# Reshaping a minibinder for a Roadblock/LAMTOR2 domain protein

The target is a Roadblock/LAMTOR2 domain-containing protein from Oceanospirillaceae.

Target sequence: MSDLLGSVDKEGLVLCSCVLKGKQVVTSSFGKKVRNHETIAKQTFSYIFLNVSKHKSKHNEAHLEIGDKRLSGFLLKADTVLVCLSDKETSVTQVRAHIKQIQSKVLQAEVERMLA

Starting binder: NVYLYFLDFDPRVRLFLQLLALFYASNDKEEKKRLVKLAKEVMEIVKKNDDDEDEKEMVELAYEDLDKYSSQ

All structures and outcomes here are computed predictions, and none has been measured.

## 1. What do A21->I, E57->L and L61->R do?

In the binder, A21 in helix 1 rests against target L64. In helix 3, E57 hydrogen-bonds to target N51, and L61 grazes target Y47 and L50. This variant greatly underperforms its parent (the best design so far) in silico.

I21 reaches target T44, L64 and I66, but L57 finds no lasting partner and binder Y24 loses target I40. Crowding or the missing hydrogen bond could be responsible.

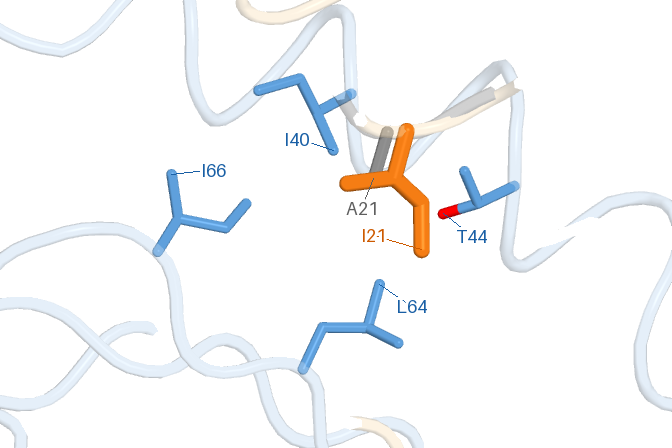
A21->I beside target I40, T44, L64 and I66, with the old side chain gray, the new one orange and the target's residues blue. Only one of the repeated predictions is pictured each time, with dashes for its possible hydrogen bonds; the discussion ignores those that don't recur across predictions.

## 2. How about F9->W, A25->M and M58->K?

Binder F9, in a loop, lies against target I48 and H59. A25 in helix 1 skims target I40 and I66, while M58 in helix 3 covers target Y47, I48 and L50. The combination underperforms by a wide margin.

The binder can no longer be placed reliably. Extra bulk may not fit, and lysine would bring a charge onto a greasy surface.

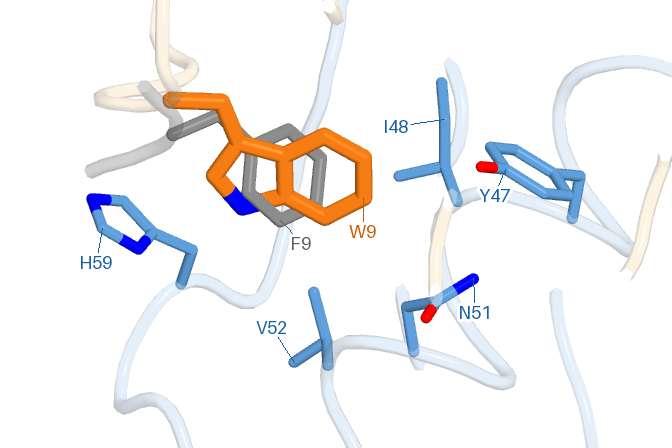
F9->W with target Y47, I48 and H59.

## 3. What follows from F6->L, E55->D and A62->M?

The binder's loop residue F6 touches target H59. In binder helix 3, E55 brushes target H55 and A62 meets target Y47. In silico, the variant falls far below the parent.

No dependable docking emerges. One possibility is that methionine needs more room than the target's tyrosine leaves.

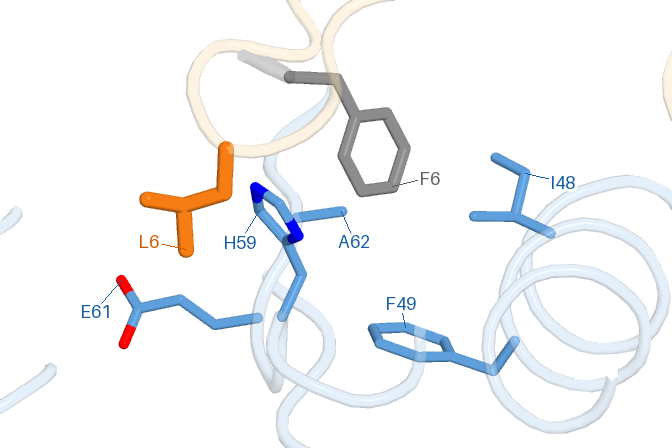
F6->L near target H59, E61 and A62.

## 4. What happens with L4->S?

L4 projects from the binder's strand onto target L64. With serine there, the design underperforms.

S4 only grazes target H63 and L64, and binder V2 also loses target L64. This lone replacement suggests that the strand needs a hydrophobic side chain here to support its backbone pairing with the target.

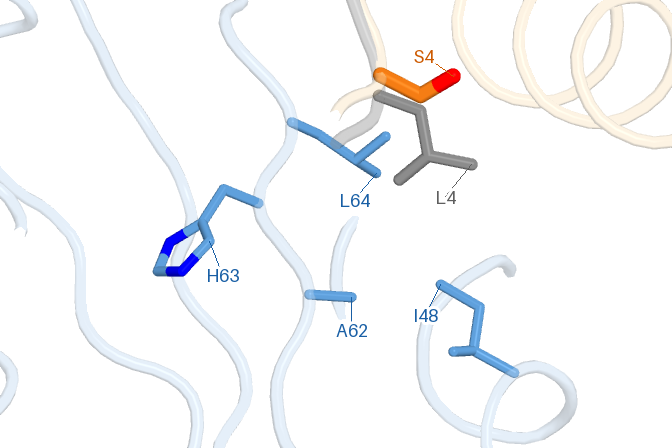
L4->S among target I48, H63 and L64.

## 5. How do D52->E, E55->S and M58->E fare?

Binder D52, in a loop, and E55 both lightly touch target H55, while M58 lies across target Y47, I48 and L50. The variant heavily underperforms.

Its position on the target becomes uncertain. Both charges have now been tried at binder position 58, hinting that it prefers a nonpolar side chain, though other replacements came along each time.

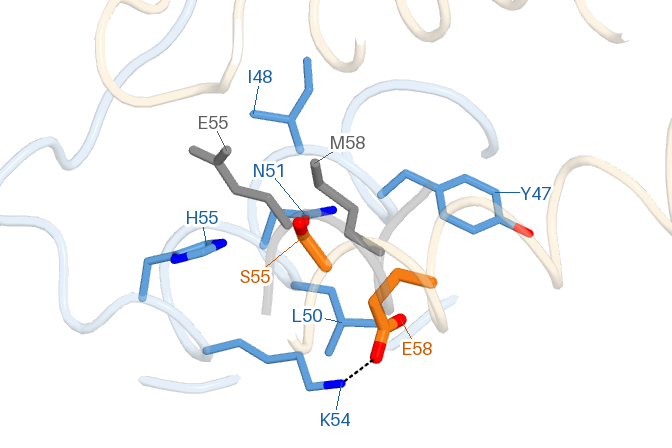
M58->E and E55->S with target Y47, I48, L50 and H55.

## 6. Where do Y3->R, D54->H and D65->E lead?

Binder Y3 pairs through its backbone with target E65. In helix 3, D54 sits against target N51 and K54, and D65 forms a salt bridge with target K23 and a hydrogen bond with target Y47. This variant outperforms in silico and becomes the parent.

R3 keeps the backbone pairing, H54 settles against target H55, and binder E65 gives up both of the aspartate's bonds. Binder Y5 gains target V92, and binder L17 gains target I48. The added packing may outweigh the lost polar contacts, but no single replacement can be credited.

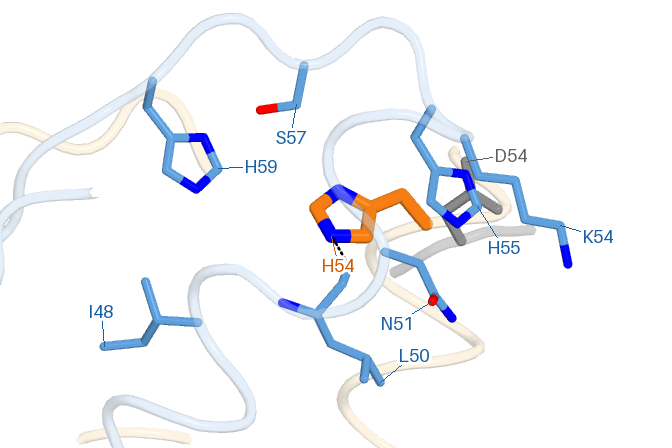
D54->H beside target N51, K54 and H55.

## 7. What about R3->Y, L4->N and D8->E?

On the binder's strand, R3 pairs with target E65 and L4 contacts target L64. Loop residue D8 skims target S57 and H59. Together the replacements underperform badly.

The complex has no trustworthy arrangement. Since tyrosine already served at position 3, suspicion falls on asparagine, which, like the earlier serine, puts a polar group at a hydrophobic contact.

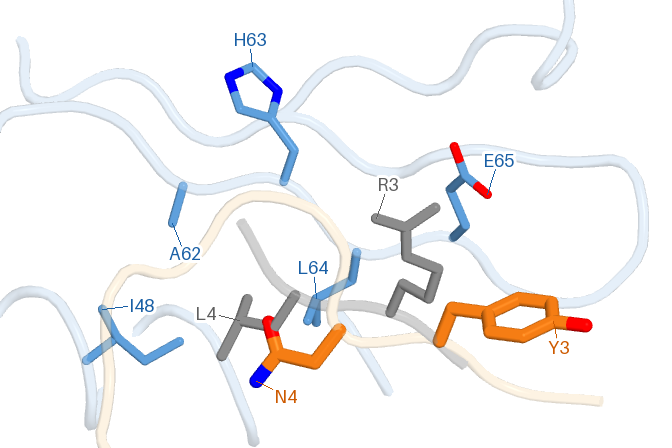
L4->N and R3->Y opposite target H63, L64 and E65.

## 8. What comes of L7->M, H54->Q and L61->I?

Binder L7 nestles from its loop among target I48, H59 and A62. H54 touches target H55, and L61 touches target Y47. The result is far weaker in silico than the parent.

Q54 and I61 keep those partners, but M7 makes no consistent contact and binder F9 loses target H59. Disturbed loop packing seems the likeliest cause.

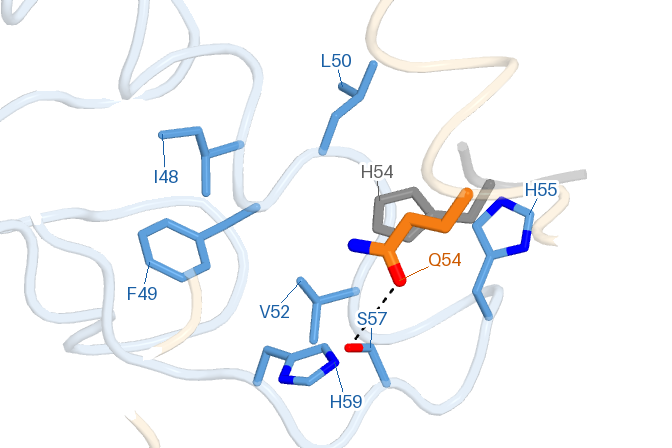
H54->Q near target H55, S57 and H59.

## 9. What does L61->Q do alone?

The binder's L61 leans from helix 3 onto target Y47. Glutamine outperforms it, and the replacement is carried forward.

Q61 hydrogen-bonds to target K23. Elsewhere, binder L4 gains target I48, and binder E55 packs against and hydrogen-bonds to target H55. An amide suits a neighboring lysine, although the benefit may also come from the wider adjustment.

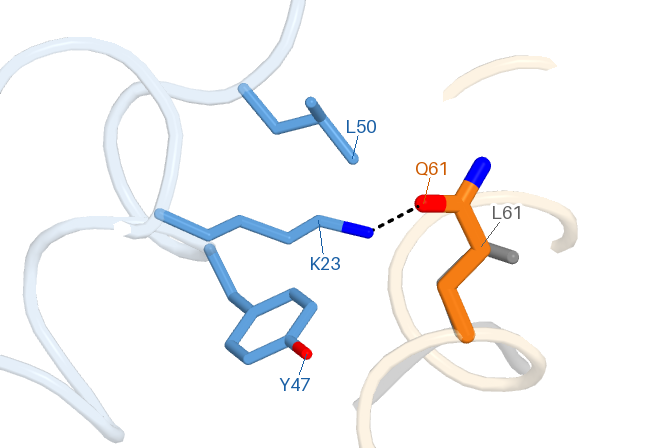
L61->Q with target K23, Y47 and L50.

## 10. How does A25->Q compare?

In the parent, A25 of helix 1 sits against target I40. The glutamine variant sharply underperforms.

Q25 reaches target I66 as well, but distant contacts disappear: binder L4 with target I48, binder M58 with target L50, and the hydrogen bond from binder E55 to target H55. The longer side chain probably nudges the whole binder out of position.

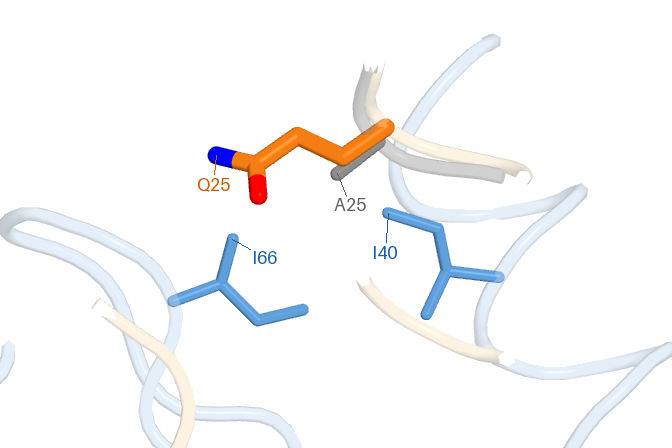
A25->Q beside target I40 and I66.

## 11. What is the effect of Y24->W?

Binder Y24, in helix 1, spreads over T39, I40 and Q43 of a target helix. Tryptophan performs about equally in silico, so the parent keeps tyrosine.

W24 covers the same residues, suggesting that either ring suits this surface. Binder H54 gains a hydrogen bond to the backbone of target K54, while Q61 loses its bond to target K23, which therefore looks dispensable here.

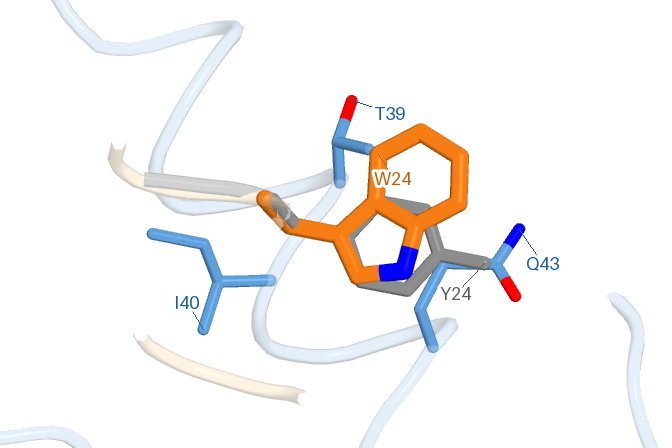
Y24->W against target T39, I40 and Q43.

## 12. What do Y5->T, L7->V and Y69->D bring?

Binder Y5 pairs with the backbone of target H63, and its side chain contacts target H63, E65 and V92, hydrogen-bonding to that glutamate. L7 touches target I48, H59 and A62, while Y69 in helix 3 grazes target T39. The variant outperforms by a large margin and is the new parent.

T5 retains only the backbone pairing, V7 keeps target H59 and A62, and D69 brushes target Q43. These reduced contacts do not explain the gain. Threonine and valine favor extended backbones and might stabilize this stretch, but neither is tested alone.

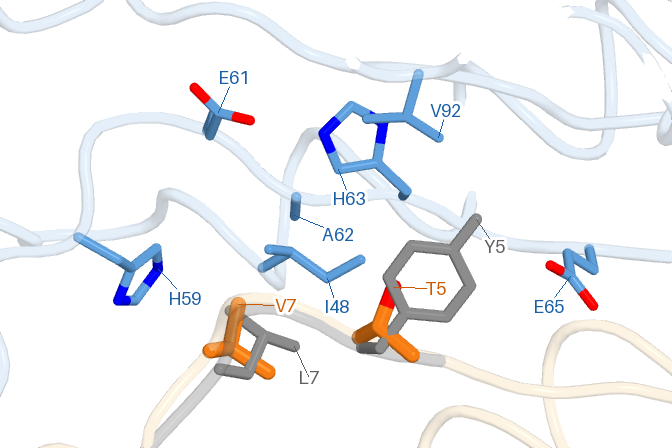
L7->V and Y5->T with target H59, A62, H63 and E65.

## 13. How do L20->G, Q61->A and E65->D play out?

Binder L20 in helix 1 rests on target T44, Q61 bonds to target K23, and binder E65 skims target Q43 and Y47. This set underperforms in silico.

D65 recovers its bonds to target K23 and Y47, and A61 meets that tyrosine. However, G20 loses contact, binder L17 leaves target I48, and M58 leaves target L50. Glycine removes packing and may loosen the helix, apparently costing more than the salt bridge returns.

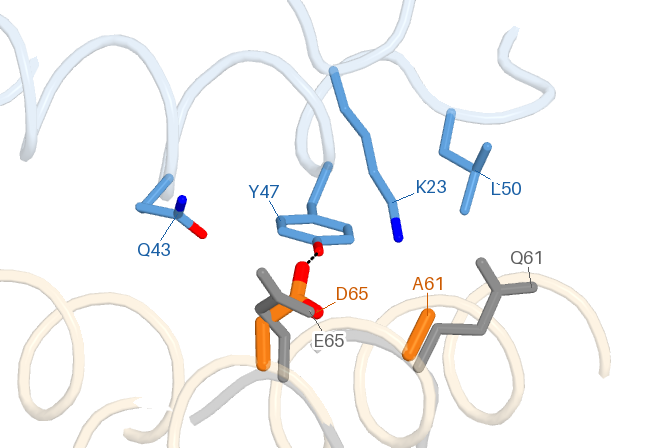
E65->D and Q61->A near target K23, Q43 and Y47.

## 14. What happens with F9->Y?

The binder's F9 now sits among target I48, H55 and H59. Adding a hydroxyl leaves performance roughly level, and the parent stays.

Y9 preserves that packing and hydrogen-bonds to the backbone of target I48, while binder E65 gains a salt bridge to target K23. The new bonds may merely repay the cost of taking polar groups out of water.

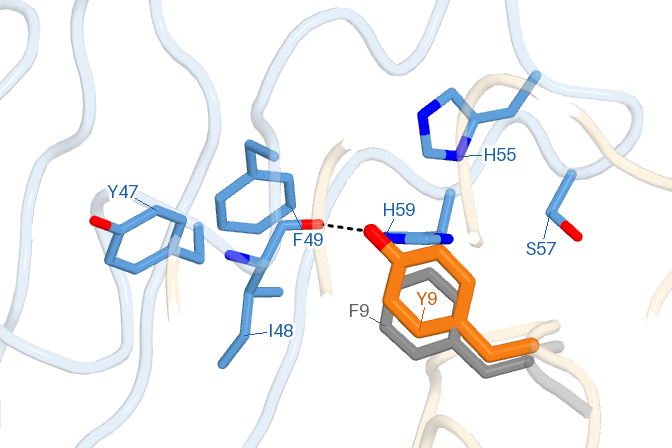
F9->Y among target I48, H55 and H59.

## 15. What about V7->T, L20->E and Y24->F?

Binder V7 contacts target H59 and A62, L20 meets target T44, and Y24 covers target T39, I40 and Q43. The variant underperforms severely.

No reliable binding geometry is predicted. Phenylalanine keeps an aromatic ring, so the likelier causes are the charge at position 20 or the hydroxyl at position 7, both previously nonpolar sites.

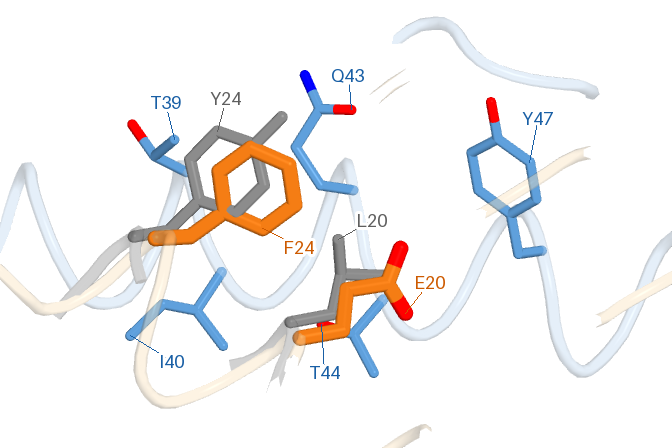
Y24->F and L20->E with target T39, I40, Q43 and T44.

## 16. Where do T5->S, L17->V and E65->F lead?

Binder T5 pairs with target H63, L17 in helix 1 touches target I48, and binder E65 lies at the fringe of target Q43 and Y47. In silico, this variant trails the parent by a long way.

The replaced positions keep similar contacts, though binder L4 loses target I48. The cause may lie within the binder, since serine favors strands less than threonine and valine favors helices less than leucine.

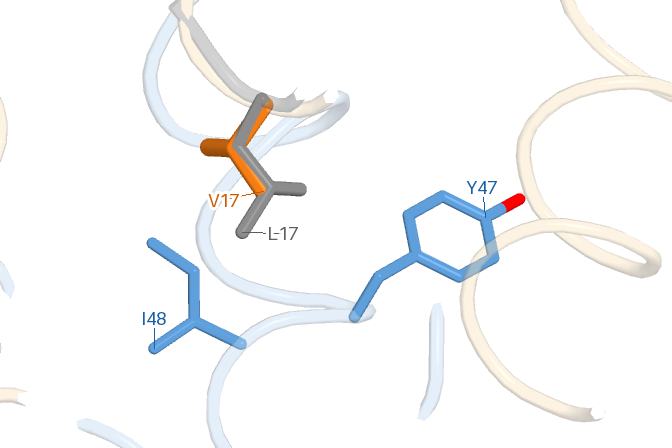
L17->V beside target Y47 and I48.

## 17. What does D8->K do?

The binder's loop residue D8 makes only glancing contact with target S57. Reversing its charge gives about the same performance, and aspartate is retained.

K8 is just as peripheral, which suggests that charge matters little here.

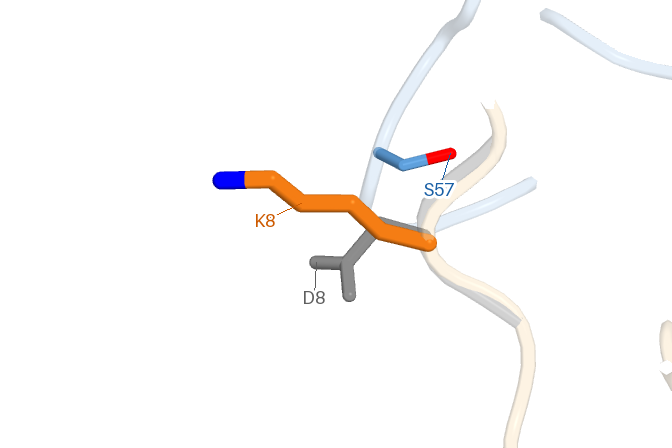
D8->K near target S57.

## 18. How do F6->Y, Y24->R and D52->Q fare?

Binder F6 now lies against target E61 and H63, Y24 covers target T39, I40 and Q43, and D52 brushes target H55 and K56. The combination greatly underperforms.

Its placement is too uncertain to read contacts from. Losing the aromatic ring at position 24 is a plausible cause, although the other replacements may contribute.

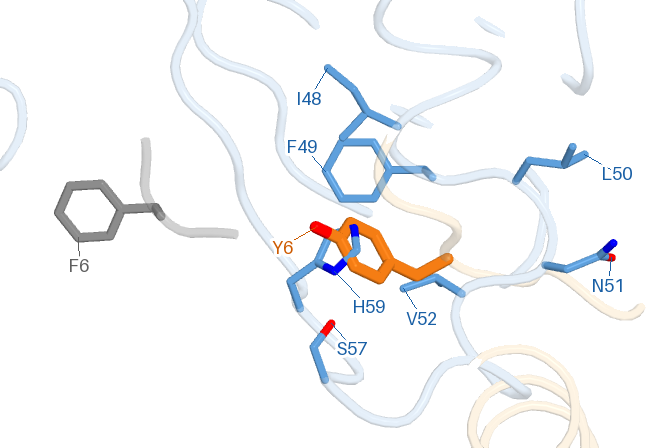
F6->Y, with the variant laid onto the earlier design's pose, near target I48, F49 and H59.

## 19. What comes of D69->Q?

Binder D69, in helix 3, just reaches target Q43. The variant roughly matches the parent in silico and is not adopted.

Q69 has no persistent target contact, so the aspartate's charge probably contributes little to predicted binding.

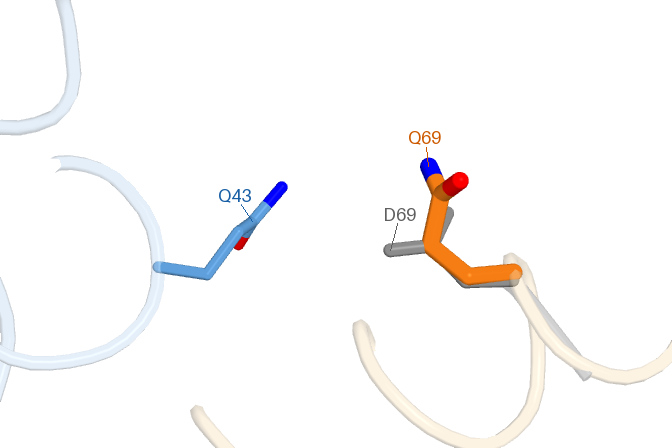
D69->Q with target Q43.

## What does this target want from a binder?

The best design is variant 12, which far outperforms the start in silico. It carries Y3->R, Y5->T, L7->V, D54->H, L61->Q, D65->E and Y69->D.

Final binder: NVRLTFVDFDPRVRLFLQLLALFYASNDKEEKKRLVKLAKEVMEIVKKNDDDEHEKEMVEQAYEELDKDSSQ

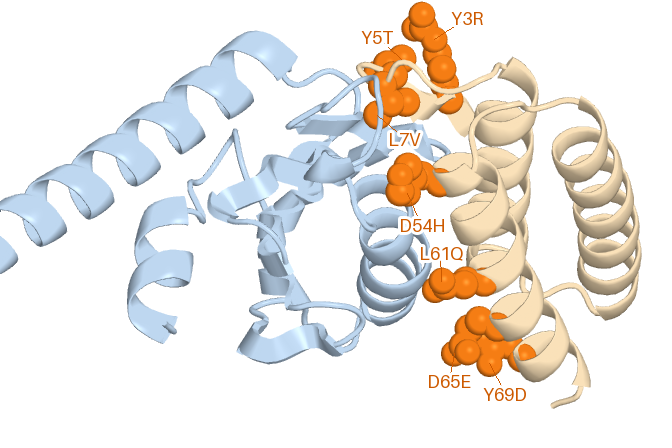
The whole final complex, with the target pale blue, the binder pale orange and side chains that differ from the start as orange spheres.

The predictions favor a binder that pairs with the target's strand, using the backbones of N1, R3 and T5 against target G67, E65 and H63. Hydrophobic side chains support that pairing: binder L4 on target I48 and L64, and V7 on target H59 and A62. Binder F6 lays a ring against target E61 and H63, and position 9 accepts phenylalanine or tyrosine.

In binder helix 1, the favored pattern is leucine at 17 and 20, facing target I48 and T44, small alanines at 21 and 25, and tyrosine or tryptophan at 24. In helix 3, nonpolar M58 and small A62 cover target Y47, flanked by polar H54 and Q61, which reach target K54 and K23. Binder positions 8 and 69 tolerate the single replacements tried.

The clearest things to avoid are a small polar residue at binder position 4 and a longer side chain at 25. Combined replacements also argue, less directly, against charge at 20, 24 or 58. Extra hydrogen bonds and salt bridges do not reliably improve predicted binding, so the predictions favor preserving the strand pairing and close hydrophobic fit first.